# Mutations in a minibinder against a Rhizobium DUF982 protein

The target was a DUF982 domain-containing protein from Rhizobium, or possibly one domain of it.

Target sequence: MSKYLWNRSVTVVTGENSHHVTINNTEQALKFLLREWPTGKADRVHAMAKKTLISTYHSQGSVDEACDAFLAAAVSAGIVVRD

Starting minibinder sequence: PSNKELRSIYEVLKEAYLSLFKELGDKVSEKDTKEFRRNFGEFSKLVKKGVKTEKERRRAGEKLNKIVAFILKLSDADVEKAARQ

Structure prediction before any mutation:
């Protein structure tokens, strides 16, 4: 299983027009956390997600940890799209 | 990782560093910051030239681990600041 590809995808809403973005790897997730996170919602869970995702660029990082950390932050921010 | 993957890693880590350092740069030592900038510069050169040998690949990995370790110090400060709120 690829270290950079998640076993699942997370679809989140972004921007004032509710655009959907599908995240399926660690690079996409980190870019979203850095570029597109809702300004008033940068809390502890957001900071932990950035830390965990950055840590996966070490040789000891975990893809499963990255996916779980991003999902937790997105749920906390209320931006996960469920159907 | 391929040379394309290394360049992508370089770009996202640069963005992470710039974002975190703006708010939290005063939470890390000037010595550590200087060392990071040296290691990041060396990593940048390797990635932009393209890694061709096993020696170059190993050196790029060594520099990557060092720059990630520093960015994680910034991330630790980020988490601490968020937890105090």
């Amino acid at each position: 299983m690829s270290k950079y590809l998640w076993n699942r995808s997370v679809t989140v809403v972004t921007g004032e027009n509710s655009h959907h973005v599908t995240i399926n790897n660690t690079e996409q997730a980190l870019k979203f956390l850095l570029r597109e996170w809702p300004t008033g919602k940068a809390d502890r869970v957001h900071a932990m997600a950035k830390k965990t995702l950055i840590s996966t660029y070490h040789s000891q990082g975990s893809v499963d940890e990255a996916c779980d950390a991003f999902l937790a932050a997105a749920v906390s921010a209320g931006i996960v799209v469920r159907d | 990782p391929s040379n394309k993957e290394l360049r992508s890693i370089y770009e996202v880590l640069k963005e992470a560093y710039l974002s975190l350092f703006k708010e939290l740069g005063d939470k890390v030592s000037e010595k550590d910051t200087k060392e990071f900038r040296r290691n990041f510069g060396e990593f940048s050169k390797l990635v932009k030239k393209g890694v061709k040998t096993e020696k170059e690949r190993r050196r790029a990995g060594e520099k990557l681990n060092k720059i990630v370790a520093f960015i994680l110090k910034l991330s630790d400060a980020d988490v601490e600041k968020a937890a105090r709120q």

All structures and binding outcomes here were computed, with no measurements behind them.

## Design 1: L20R, L72F

With L20R and L72F, predicted association with the target deteriorated sharply. In the starting binder, Leu72 on helix 3 lay against the target's Lys51, Ile54 and Ser55, while Leu20 on helix 1 grazed its Lys50 and Ile54. The mutant could not be placed reliably, so there were no new contacts to interpret. Added charge or bulk near the target's hydrophobic Ile54 may have been to blame. The starting sequence remained the working design.

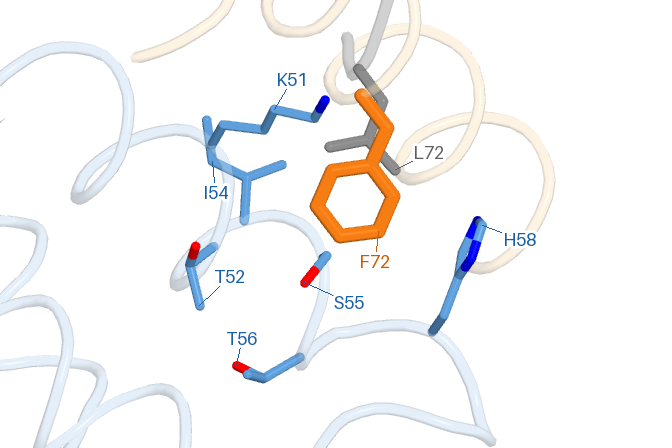
L72F overlaid on the earlier design's pose near target Lys51, Ile54 and Ser55, with the old side chain gray, the new one orange and target residues blue. The close-ups each come from a single predicted structure, whose polar contacts are dashed; some don't hold up in repeat predictions, and the text doesn't count them.

## Design 2: E15D, L64M, V68P

E15D, L64M and V68P gave a much worse predicted binder and were dropped. Asp15 kept Glu15's salt bridge to target Arg35 but lost its packing against Leu34. Met64 made a backbone hydrogen bond with target His58, while Pro68 gave up valine's contacts with target Ile54, Tyr57 and His58. The binder shifted, and its Leu72 and Ser75 lost packing. Proline lacks the amide hydrogen that helices rely on and may have distorted helix 3.

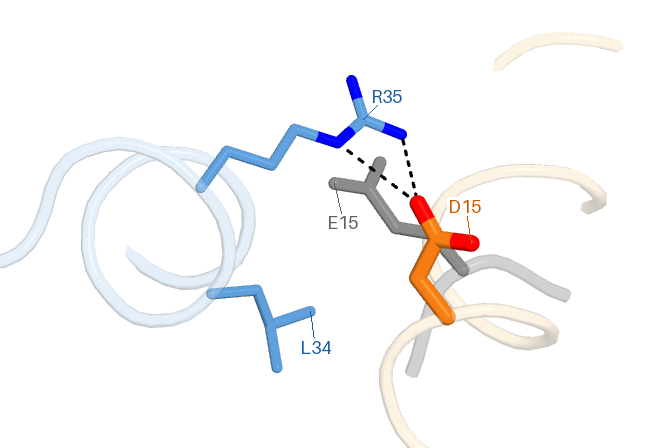
E15D beside target Leu34 and Arg35.

## Design 3: A16I, L72E, V79W

A16I, L72E and V79W were predicted to bind far more loosely than the working design, which was kept. Val79 had touched target Ala47 and Met48; Trp79 hydrogen-bonded to the Ala47 backbone and reached Lys50, Lys51 and Ile54. However, the binder moved, its Ile16 and Glu72 made only faint contact, and its Val12, Leu13 and Val68 came off target Tyr57. These losses plausibly outweighed the tryptophan's gains.

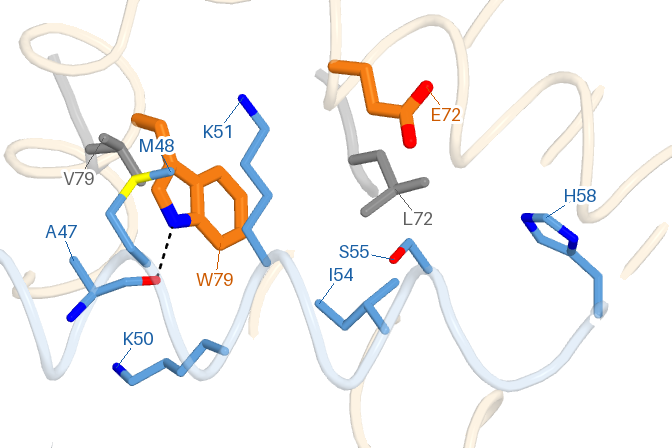
V79W and L72E with target Ala47, Met48, Lys50, Lys51, Ile54 and Ser55.

## Design 4: I71V, A82W

With I71V and A82W, modelled association seemed to hold. The shorter Val71 still met target Ile54, and Trp82 extended alanine's contact with target Arg44 to Ala42 and Asp43. Binder Leu13 lost target Tyr57. Both mutations appeared tolerated, but the pair brought no advantage and was not adopted.

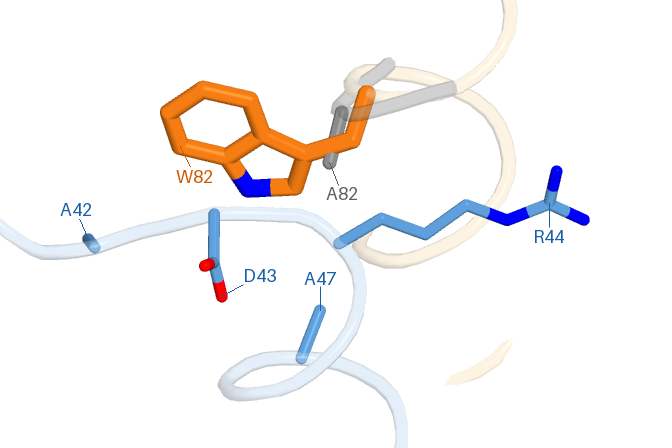
A82W near target Ala42, Asp43, Arg44 and Ala47.

## Design 5: A69Q, V79S

A69Q with V79S was computed to be a worse binder and was set aside. Gln69, like alanine, only brushed target His58. Ser79 retained little of valine's packing against target Ala47 and Met48, so a small polar group on this nonpolar patch was the likelier cause.

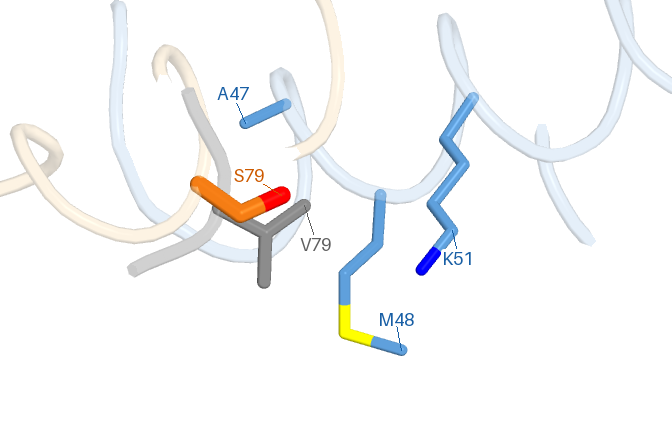
V79S beside target Ala47, Met48 and Lys51.

## Design 6: V68S, D78E, A82L

The V68S, D78E and A82L design was about level with the working design in predicted binding and did not replace it. Ser68 lost target Ile54 but stayed against Tyr57 and His58 and hydrogen-bonded to their backbones. Glu78 preserved the salt bridge to target Lys50 and added packing on Ala47, while Leu82 reached target Asp43 as well as Arg44. Binder Asn65 gained a hydrogen bond to target His58, and binder Val12 left target Tyr57. New polar contacts may have offset the lost packing.

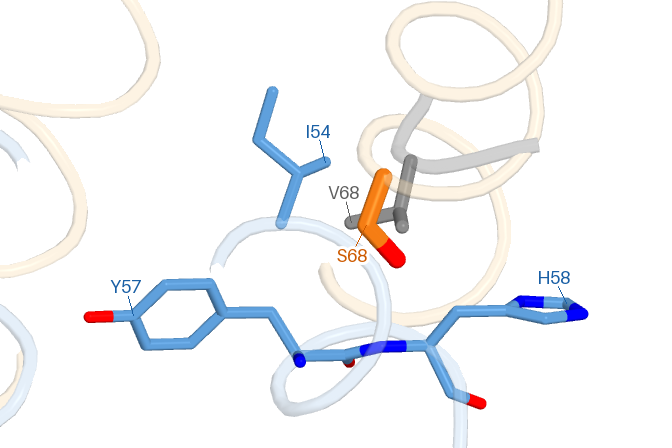
V68S with target Ile54, Tyr57 and His58.

## Design 7: E5D, L20A, V68M

With E5D, L20A and V68M, predicted association fell steeply, and the set was discarded. Neither acid at binder position 5 made lasting contact. Ala20 lost leucine's light touch on target Lys50 and Ile54, and Met68 kept target Ile54 and His58 but missed Tyr57. Binder Leu13, Glu15 and Leu72 also lost some packing, suggesting that both helices sat less well.

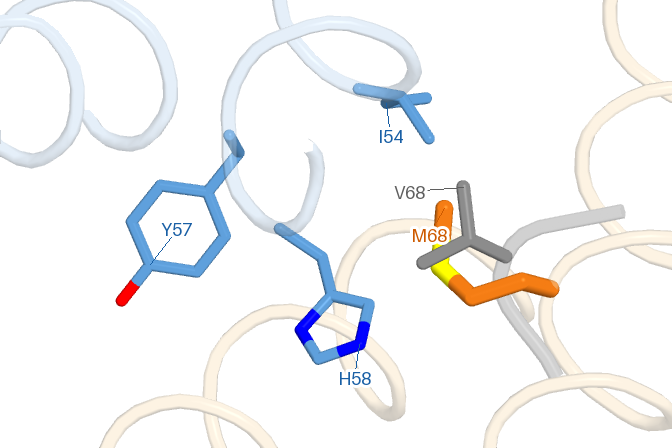
V68M with target Ile54, Tyr57 and His58.

## Design 8: V79S, A83M

V79S and A83M made a worse binder in the prediction and were not kept. Met83 rested on target Arg44 as alanine had, while Ser79 only skimmed target Ala47, Met48 and Lys51. A second setback with V79S, alongside a different mutation, strengthened the inference that valine's packing mattered.

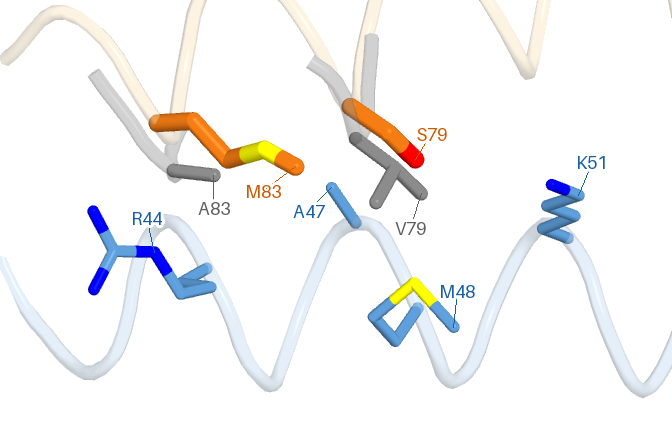
V79S and A83M near target Arg44, Ala47, Met48 and Lys51.

## Design 9: S19A, L20V, D78N

S19A, L20V and D78N were expected to bind much more loosely than the working design, which stood. Binder positions 19 and 20 had marginal contacts before and after. The clearest change was that neutral Asn78 could not keep aspartate's salt bridge to target Lys50. That loss probably contributed, though valine's poor fit to helices may also have counted.

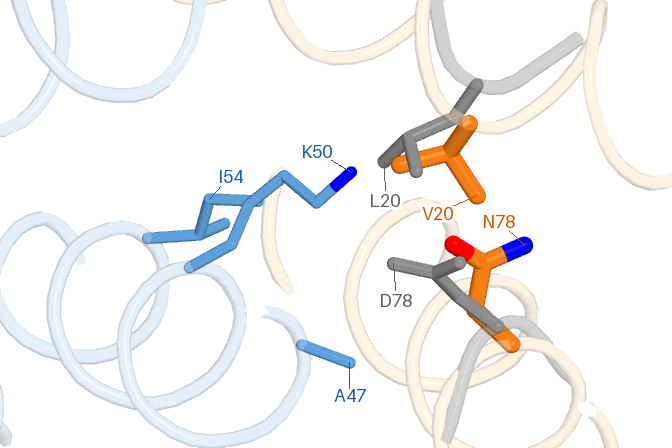
D78N and L20V with target Ala47, Lys50 and Ile54.

## Design 10: E5D, A69E

With E5D and A69E, predicted association improved, and this became the working design. Asp5 lightly touched target Met1, Ser2 and Lys3, where Glu5 had no stable contact. Ala69 had scarcely reached target His58, but Glu69 packed against it and formed a hydrogen bond. A carboxylate is a good acceptor for a histidine ring, making A69E the more plausible contributor, although neither mutation was tested alone.

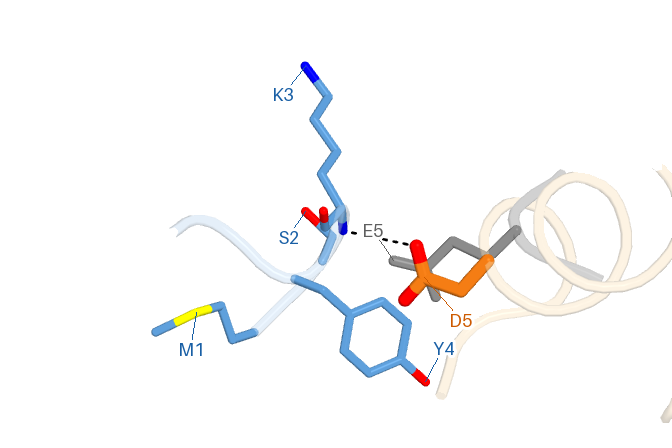
E5D near target Met1, Ser2, Lys3 and Tyr4.

## Design 11: S19N, L64F, L72M

S19N, L64F and L72M yielded a worse predicted binder than the new working design and were dropped. Asn19 and Phe64 turned glancing contacts into packing on target Leu34 and Tyr57, respectively, and Met72 kept leucine's partners. However, binder Leu13 lost target Tyr57, and binder Asn65 lost its packing on target His58 and its hydrogen bond to the Ser59 backbone. The phenyl ring may have displaced useful contacts.

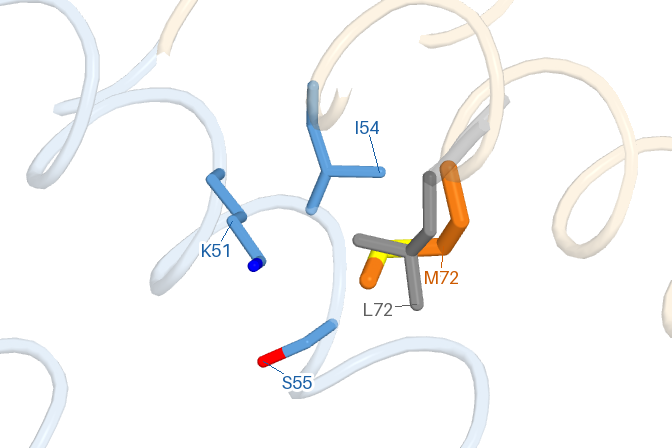
L72M beside target Lys51, Ile54 and Ser55.

## Design 12: D5N, E15K, A16F

D5N, E15K and A16F were modelled as binding far more loosely, leaving the working design unchanged. No dependable pose emerged, so only the old contacts offered clues. Asp5 had been peripheral, but Glu15 had paired with target Arg35, which lysine could repel. Ala16 had sat against target Leu34, perhaps with too little room for a ring.

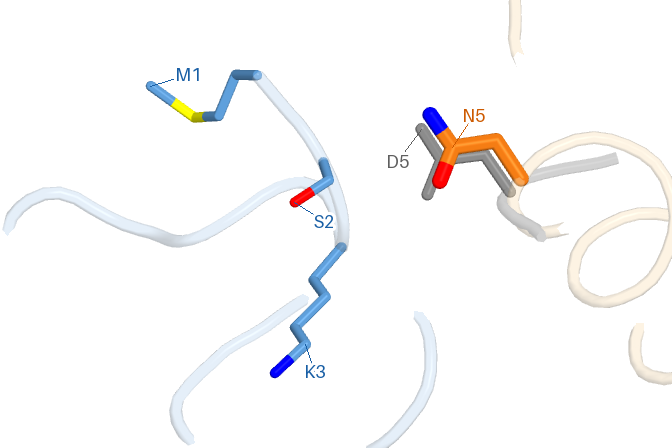
D5N overlaid on the earlier design's pose near target Met1, Ser2 and Lys3.

## Design 13: L20F, L64F

With L20F and L64F, computed association deteriorated, and neither was retained. Both rings packed where the leucines had hardly touched, Phe20 on target Lys50 and Ile54 and Phe64 on target Tyr57. Meanwhile, binder Val12 and Leu13 lost that tyrosine, and Val12 also left target Glu27. As in design 11, added bulk seemed to cost helix 1 some of its grip.

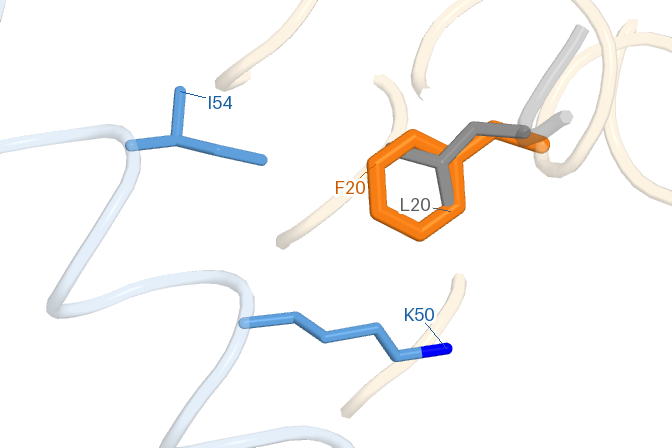
L20F beside target Lys50 and Ile54.

## Design 14: S8H, E69H, V79L

S8H, E69H and V79L were predicted to make a worse binder and were not carried forward. His8 kept serine's hydrogen bond to target Glu27 and added packing, and Leu79 covered target Ala47, Met48 and Lys51. His69, however, lost glutamate's hold on target His58, binder Asn65 lost a hydrogen bond to target Ser59, and binder Leu72 left target Lys51. Fewer hydrogen bonds to the target's loop offered a plausible explanation.

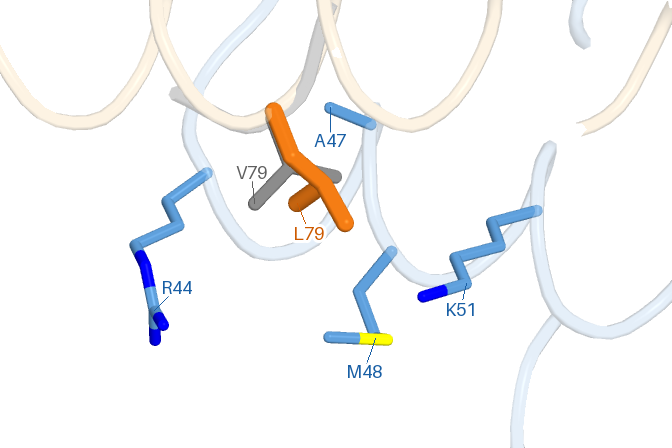
V79L with target Arg44, Ala47, Met48 and Lys51.

## Design 15: A16M, I71A, A82Y

A16M, I71A and A82Y gave looser predicted binding than the working design and were rejected. Tyr82 spread from target Arg44 onto Ala42, Asp43 and Ala47. Binder position 16 switched from target Leu34 to Ile54, which Ala71 now hardly reached, and binder Leu13 and Leu72 lost target Tyr57 and Lys51, respectively. Gains at the edge apparently did not repay disturbed central packing.

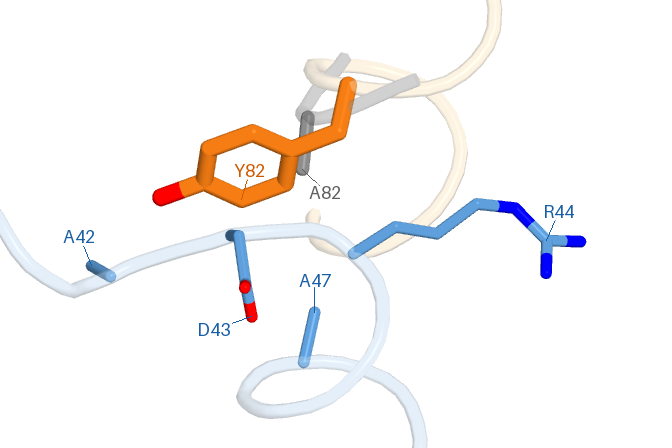
A82Y near target Ala42, Asp43, Arg44 and Ala47.

## Design 16: I9A, V12I, E15L

With I9A, V12I and E15L, modelled association improved, and all three entered the working design. Ala9 kept target Tyr57 but lost Tyr4. Ile12 held target Leu30 and Tyr57 and exchanged Glu27 for Lys31. Leu15 gave up the salt bridge while still packing on target Leu34 and Arg35, and binder Leu72 lost target Lys51. The salt bridge was therefore dispensable here, perhaps because leucine suited the target's Leu34 and the aliphatic stem of Arg35. The individual contributions were not separated.

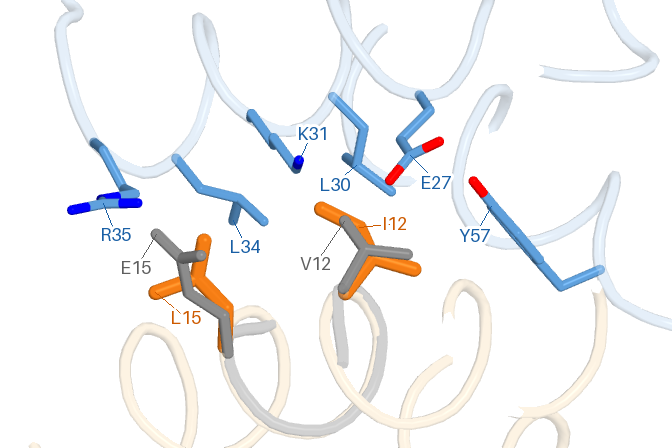
V12I and E15L with target Glu27, Leu30, Lys31, Leu34, Arg35 and Tyr57.

## Final design: E5D, I9A, V12I, E15L, A69E

Design 16 was the best overall. It was predicted to bind far better than the starting sequence, and its interface was modelled with confidence.

Final sequence: PSNKDLRSAYEILKLAYLSLFKELGDKVSEKDTKEFRRNFGEFSKLVKKGVKTEKERRRAGEKLNKIVEFILKLSDADVEKAARQ

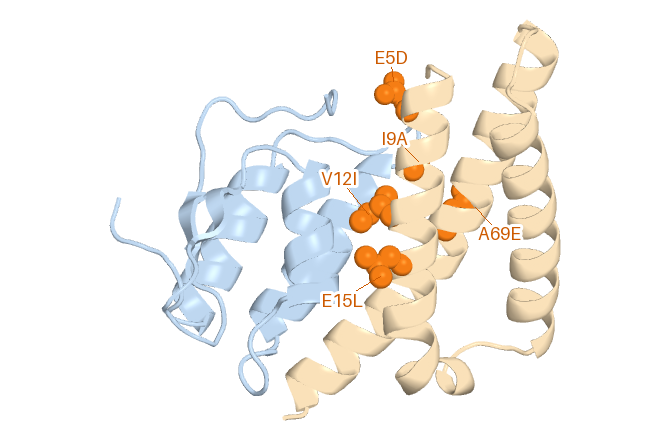
The whole final complex, with the target pale blue, the binder pale orange and side chains that differ from the start as orange spheres.

## What this target wants from a binder

The predictions favored compact aliphatic side chains on two helices, with polar contacts around them. Because mutations always came in groups, preferences at single positions remained inferences.

On binder helix 1, the favored set was Ala9, Ile12 and Leu13 around target Tyr57, Leu15 and a small Ala16 on target Leu34, and Ser8 hydrogen-bonded to target Glu27.

On helix 3, it was Val68, Ile71 and Leu72 around target Ile54, with Val79 on target Ala47 and Met48. Binder Asn65 and Glu69 supplied hydrogen bonds to the target's His58–Ser59 loop, and acids at binder positions 76 and 78 paired with target Lys51 and Lys50. Binder Ser68, Val71, Glu78 and either Trp82 or Leu82 appeared tolerated.

Predicted binding was weaker in designs that enlarged the binder's Ala16, replaced its Leu20, Leu64, Leu72 or Val79, put aspartate or lysine at 15, put proline or methionine at 68, or removed the acid at 69 or 78. Larger side chains often gained contacts of their own while established ones were lost, especially on target Tyr57, and the predictions did not favor that trade.